# A minibinder at the edge of a Helicobacter polysaccharide deacetylase

The starting design is a 91-residue minibinder that pairs its first strand with a strand of the target, a Helicobacter polysaccharide deacetylase, and lays its first helix over the adjoining hydrophobic surface. All structures and binding effects here come from computation, not experiment.

Target sequence: MFFGNIGEIDLENPSSYQKIFLTFDIDWASDEVLEYCIDIIEKANVKATWFVTHETPLLERLRANPNFELGIHPNFNPLLEGDFTYGKNYKEVLKHFLNIVPEAKSMRSHCLGISSRILQEAKNLGITHESNICIPAMAAGGGGYFEALY

Starting binder: MRRRRRRAAFLLFMSFNKNGKPKPKKLEERFEALFEFARENYPRLLAVLNSDDEEKVEALRKEMKEYFGIDDDDDEGLVSIDIILFVRDDS

The two are predicted to dock like this:
Amino acid sequence: MFFGNIGEIDLENPSSYQKIFLTFDIDWASDEVLEYCIDIIEKANVKATWFVTHETPLLERLRANPNFELGIHPNFNPLLEGDFTYGKNYKEVLKHFLNIVPEAKSMRSHCLGISSRILQEAKNLGITHESNICIPAMAAGGGGYFEALY
Amino acid sequence: MRRRRRRAAFLLFMSFNKNGKPKPKKLEERFEALFEFARENYPRLLAVLNSDDEEKVEALRKEMKEYFGIDDDDDEGLVSIDIILFVRDDS
């Protein structure tokens, strides 16, 4: 199969990343828009990773499809302006999104804002795959994608 | 400095404007084009992904953007296509 999910990537196994990764930032899209996209992708019967931003009944539909991986799409940008909508620090923001998708192992930050501190917190909370910066840095030695952080 | 080995993966990156409504038929057409592109080009896609040639990977990324008709200023629910590059130091 040509398609894979971000959470399946293993840098020690070339076949795991020699695929096409179809990924979606849900970005608080309405249920009408999201449902339309799900209809199309389900008809195609391919793997896809969905980076979740909010609660919606459609999450249960996504979870029910074995082709689909749910990740989190944290938005850290409010913190830069003293806006605590998603939490008062990086850890709380990550927990906010993980409360929506507690099974998530993959993340992509909104507007691609990321830092080594954020990624360490994400790792501490169980995130193993990150799709913002995909230049692996093997300094961590763990084989995780957080090594792409330098 | 020693030469780093690179690994590449295709990342089809899709983002929606949270307040916008994308044009449903345009989205369906783009996904159908993606699937047809993958079906017709799978051996070449795999060869590029297995190569250590950043220029070929970048050229393929640009070809895919043109093929899918992605326009980054007109639609609120744009589909973005990116290629993930992995660099692995020799251990």

The binder's Phe10, Leu12 and Met14 form a ladder of backbone hydrogen bonds with target Lys19, Phe21, Thr23 and Asp25. Along its helix, Leu27, Glu28 and Phe31 meet the target helix around Tyr36 and Ile40, while binder Phe35 and Tyr42 reach target Phe3 and Phe2.

## The paired strand and the neighbouring helix

The first variant, M14V/Y42F, is predicted to bind better than the start. Valine keeps methionine's backbone bonds and its contact with target Phe24. On the helix, Phe42 still meets target Phe2 and adds Lys19 and Ile20, so dropping the hydroxyl may help the ring settle, though neither change is tested alone. Both pass into the running best.

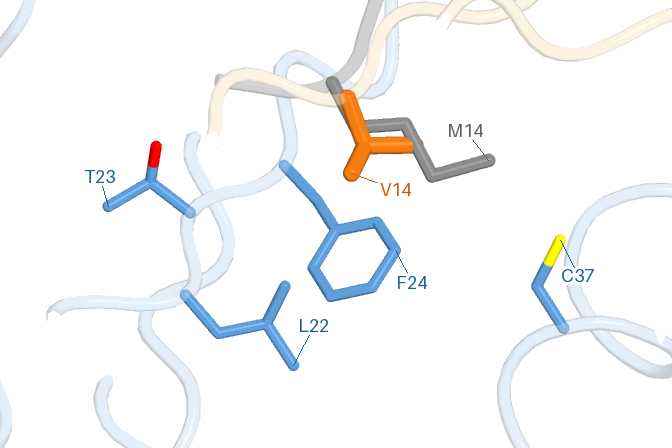
M14V beside target Leu22, Thr23 and Phe24, with the old side chain gray, the new one orange and target residues blue. Dashes in these pictures mark polar contacts in a single prediction; the text follows the consensus of the predictions, so the two can differ.

N17K/P24L scores level with the running best and is not kept. Strand position 17 has no lasting contact either way. At the start of the helix, leucine rests against target Tyr36 as proline does, losing a backbone hydrogen bond at no evident net cost.

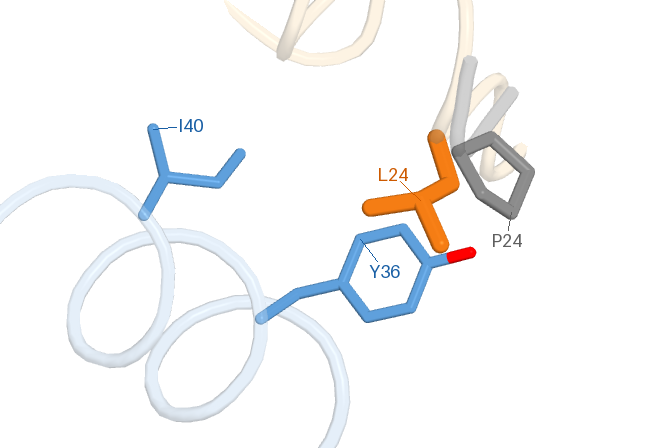
P24L near target Tyr36 and Ile40.

With R4K/E28S, predicted binding stays about the same, so the running best stands. Loop position 4 remains unengaged. The helix's Glu28 lies against target Ile40 and forms a salt bridge with Lys43, whereas serine only grazes Tyr36 and Ile40. That bridge probably contributes little.

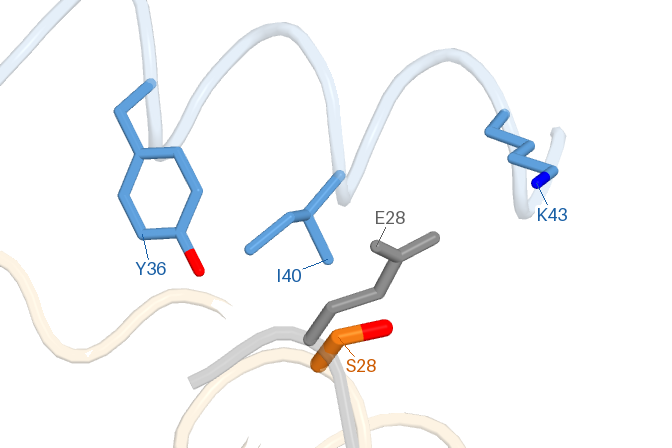
E28S with target Tyr36, Ile40 and Lys43.

K18L/D82E is predicted to strengthen binding greatly and becomes the running best. Position 82, on the second strand, has no steady contact before or after. In the loop beyond the first strand, however, an unengaged lysine gives way to a leucine that bonds to the backbone of target Asp25 and nestles against Ile26 and Cys37.

The pose also shifts, sliding the strand pairing by two residues: binder Val14 now partners target Phe21 and Thr23, and binder Phe16 partners Thr23 and Asp25. Binder Phe13 gains target Ile6, while binder Phe10 leaves target Ile20. A hydrophobic anchor at 18 plausibly favors this register, although the two changes are not separated.

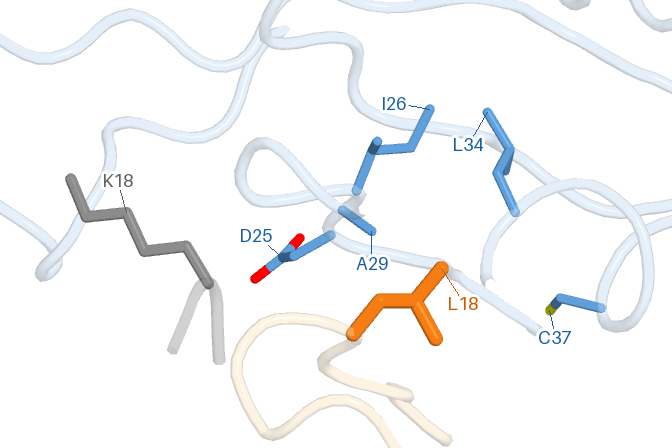
K18L, with the old binder laid onto the new pose, near target Asp25, Ile26 and Cys37.

R7A/L27M makes no appreciable difference in silico and is set aside. Loop position 7 has no stable partner in this pose. Methionine retains the helix's contacts with target Tyr36, Cys37 and Ile40 and also reaches Phe24, suggesting that leucine already covers this patch adequately.

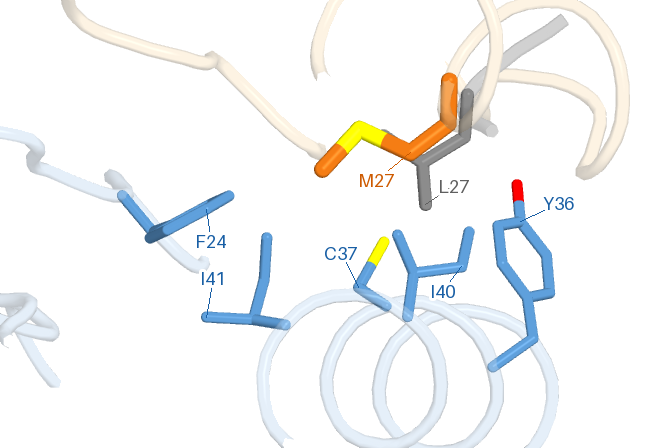
L27M among target Phe24, Tyr36, Cys37 and Ile40.

## The binder's two strands and nearby loops

K23Y/F86M scores far below the running best and is dropped. In the loop, Lys23 only brushes target Tyr36, while tyrosine lies against it and hydrogen-bonds to Glu32. On the second strand, methionine keeps phenylalanine's contact with target Leu11 and adds Tyr17 and Phe146. Binder Pro22 loses its backbone bond to target Tyr36, but the contacts do not readily explain so large a fall.

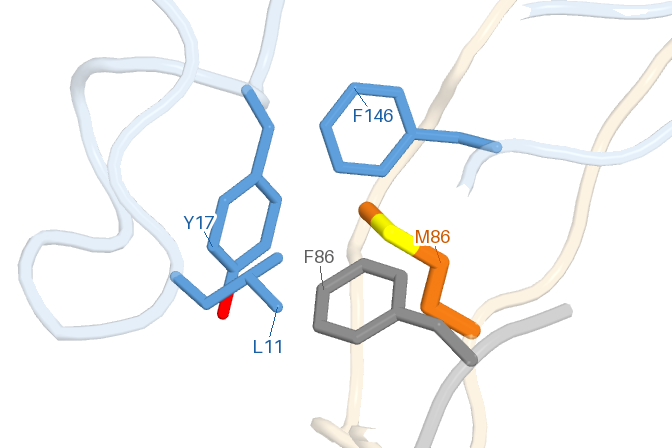
F86M beside target Leu11, Tyr17 and Phe146.

For S15T/E66K, the prediction is essentially unchanged, and neither change is retained. Threonine preserves serine's hydrogen bond from the first strand to target Thr23 and adds one to Arg108, with no net benefit. Position 66, on the second helix, stays off the interface. Binder Pro22 loses its bond here too, so that loss need not be costly.

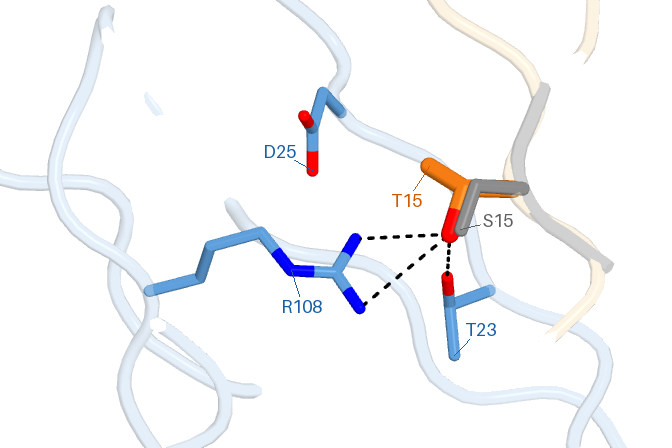
S15T with target Thr23, Asp25 and Arg108.

F16I/R88F is predicted to weaken binding sharply and is discarded. The binder's Phe16 covers target Leu22 and Phe24; isoleucine keeps the backbone bonds but packs against Phe24 alone. In the terminal loop, Phe88 keeps arginine's contact with target Leu11 and adds Tyr17. Losing the ring at 16 is a likely cause, though position 88 could contribute.

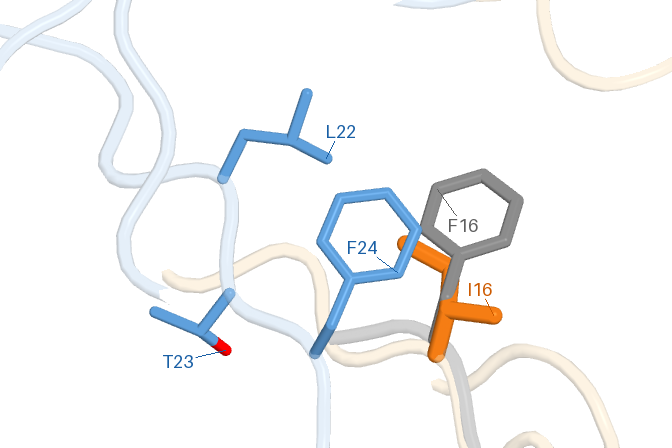
F16I against target Leu22, Thr23 and Phe24.

F16Y/I83V underperforms the running best by a wide margin in silico and is also dropped. Second-strand position 83 has no steady contact in either form. Tyr16 still touches target Phe24 but loses Leu22 and the backbone bonds to Thr23 and Asp25. Both replacements at 16 thus give up target Leu22, which suggests a site suited to a plain aromatic ring.

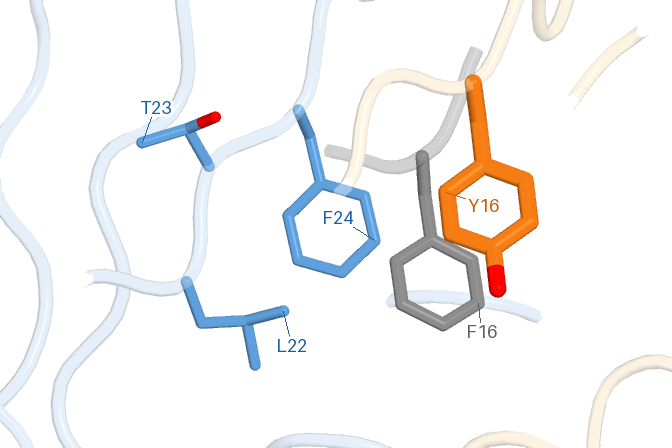
F16Y against target Leu22, Thr23 and Phe24.

I83F/L85I is predicted to bind about as well as the running best, which stays in place. Neither second-strand position engages the target consistently before or after, which fits the flat result.

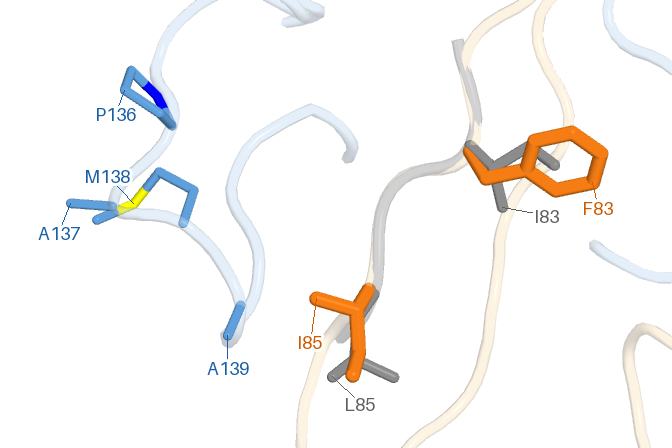
I83F and L85I near target Pro136, Ala137, Met138 and Ala139.

## Around the first strand, its loop and the helix

L18R/E28A is predicted to diminish binding severely and is not adopted. Ala28 touches target Ile40 just as glutamate does, but Arg18 loses leucine's hold on target Asp25, Ile26 and Cys37. The pose shifts and starting contacts return, including binder Phe10 against target Ile20. With either lysine or arginine, position 18 is unanchored, supporting the idea that this patch prefers a nonpolar partner.

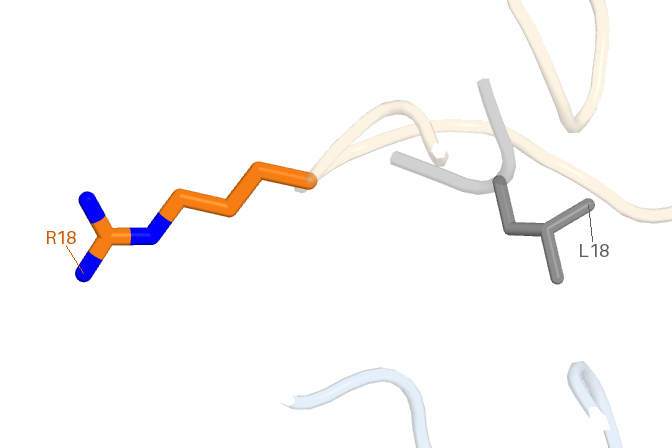
L18R, with the old binder laid onto the new pose and no target residue close enough to draw.

L27K/L34V scores on a par with the running best and goes no further. Lysine gives up leucine's packing on target Tyr36, Cys37 and Ile40, merely skimming Val33 and Cys37. Further along the binder helix, Val34 preserves the contact with target Phe3. Position 27 appears more tolerant than its contacts would imply.

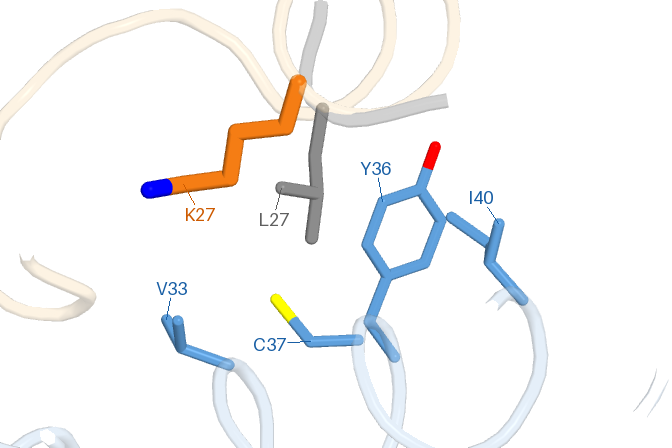
L27K beside target Val33, Tyr36, Cys37 and Ile40.

L11M/L12I is predicted to bind worse, so both leucines stay. Binder Met11 keeps target Tyr17 but exchanges Phe146 for Ile9. Binder Ile12 maintains backbone pairing with target Phe21 and adds Ile20. The exchanged contact or the new branching may fit the paired strand less well, but the two effects cannot be told apart.

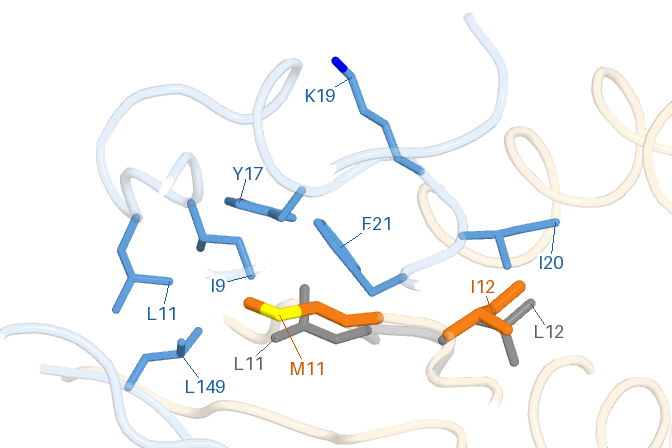
L11M and L12I with target Ile9, Tyr17, Ile20 and Phe21.

K23N/V87T leaves predicted binding much as it is and is not carried forward. Both are loop positions: 23 loses only a glancing touch on target Tyr36, and 87 has no steady partner to lose.

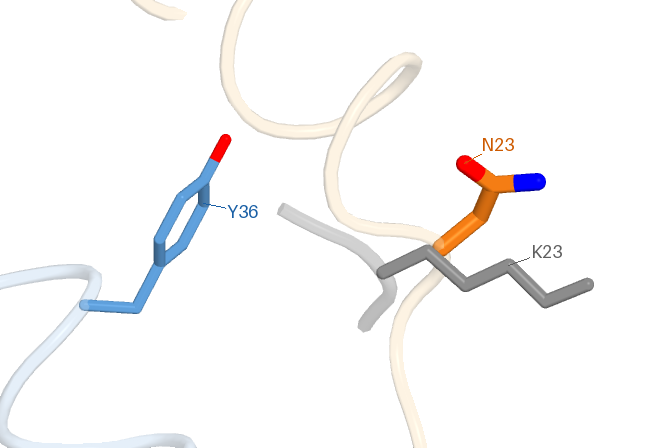
K23N near target Tyr36.

## The helix and the target's N-terminal loops

L18F/F42K scores below the running best and is set aside. Phe18 retains leucine's backbone bond and packing and adds target Phe24, Ala29 and Val33. Lys42 still meets target Phe2 but loses phenylalanine's contacts with Lys19 and Ile20. Reduced packing and a positive charge near target Lys19 could explain the decline, though the bulkier ring at 18 may share responsibility.

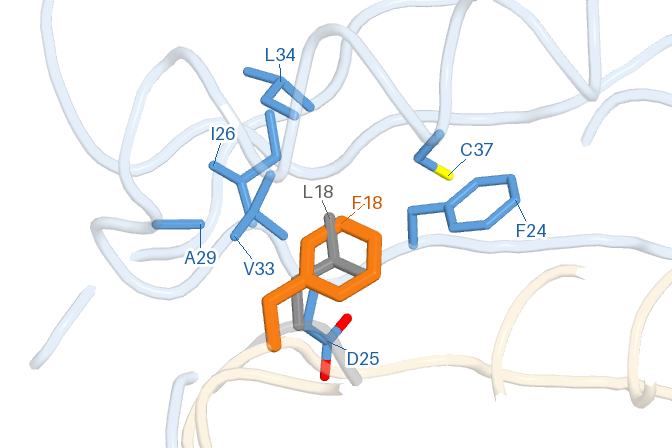
L18F among target Phe24, Ile26, Ala29, Val33 and Cys37.

L34F/F42L underperforms in silico, leaving the running best intact. Phe34 extends from target Phe3 to Ile20 and Leu22, while Leu42 holds target Phe2 and Ile20 but loses Lys19. This again hints that a ring is useful at 42, although crowding at 34 is also possible.

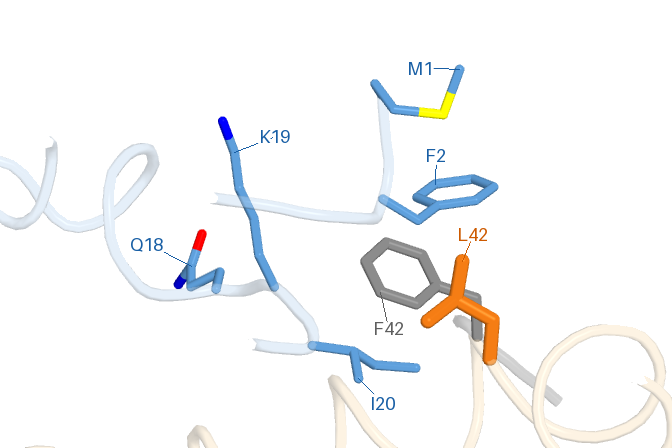
F42L beside target Phe2, Lys19 and Ile20.

F42W/E82A roughly ties the running best in silico and is not kept. Tryptophan preserves the contacts with target Phe2, Lys19 and Ile20 and adds Gln18, consistent with a broad ring suiting this spot. Ala82 picks up target Ile133, which glutamate does not, without a net gain.

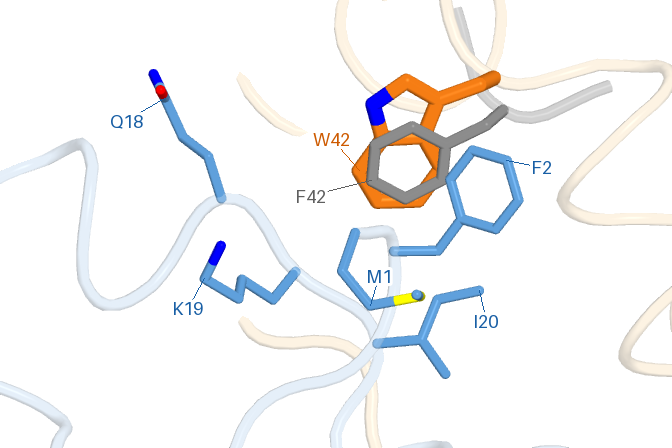
F42W beside target Phe2, Gln18, Lys19 and Ile20.

With K23R/L46N, predicted binding is again about equal, and the running best remains. Arg23 grazes target Tyr36 as lysine does. On the helix, asparagine takes over leucine's contact with target Gln18, a polar partner that seems not to need a hydrophobic neighbour.

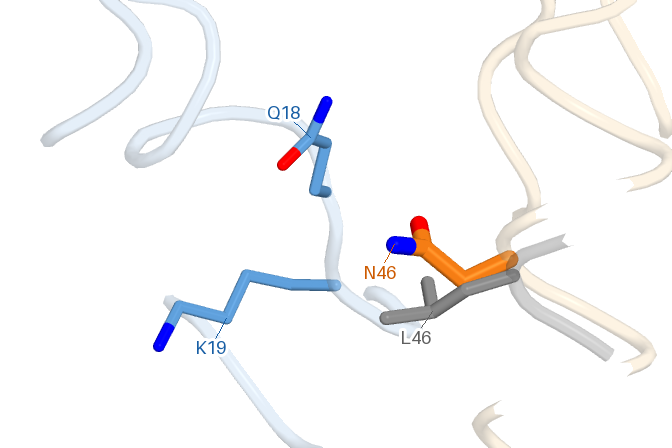
L46N near target Gln18 and Lys19.

## The interface as a whole

The best design overall carries M14V/K18L/Y42F/D82E and is predicted to bind far better than the start.

Final binder: MRRRRRRAAFLLFVSFNLNGKPKPKKLEERFEALFEFARENFPRLLAVLNSDDEEKVEALRKEMKEYFGIDDDDDEGLVSIEIILFVRDDS

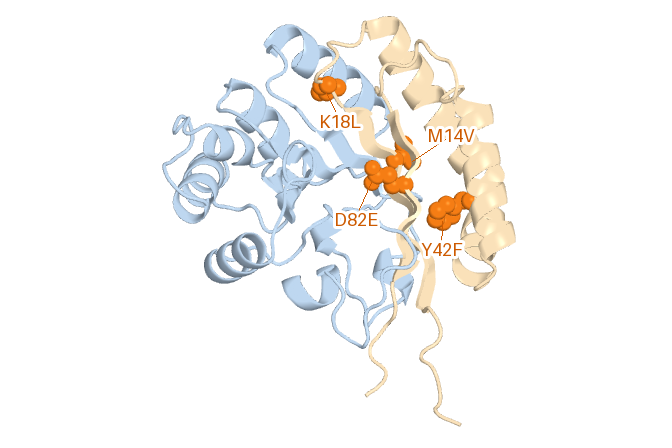
The final complex, with the target pale blue, the binder pale orange and side chains that differ from the start as orange spheres.

The predictions favor a binder strand whose positions 12, 14, 16 and 18 pair with the target backbone from Phe21 to Asp25. They favor leucine at 18 against target Ile26 and Cys37, phenylalanine at 16 over target Leu22 and Phe24, and leucines at 11 and 12, with valine compatible at 14. On the binder helix, Phe31 and Phe35 cover hydrophobic surface, though neither is varied, and position 42 does best with phenylalanine or tryptophan spanning target Phe2, Lys19 and Ile20.

Because the changes come in pairs, these preferences remain inferences. The predictions argue against a positive charge at binder position 18, isoleucine or tyrosine at 16, lysine or leucine at 42, and the K23Y/F86M combination. Binder positions 27, 28 and 46 appear forgiving, and extra contacts alone are no reason to expect stronger binding.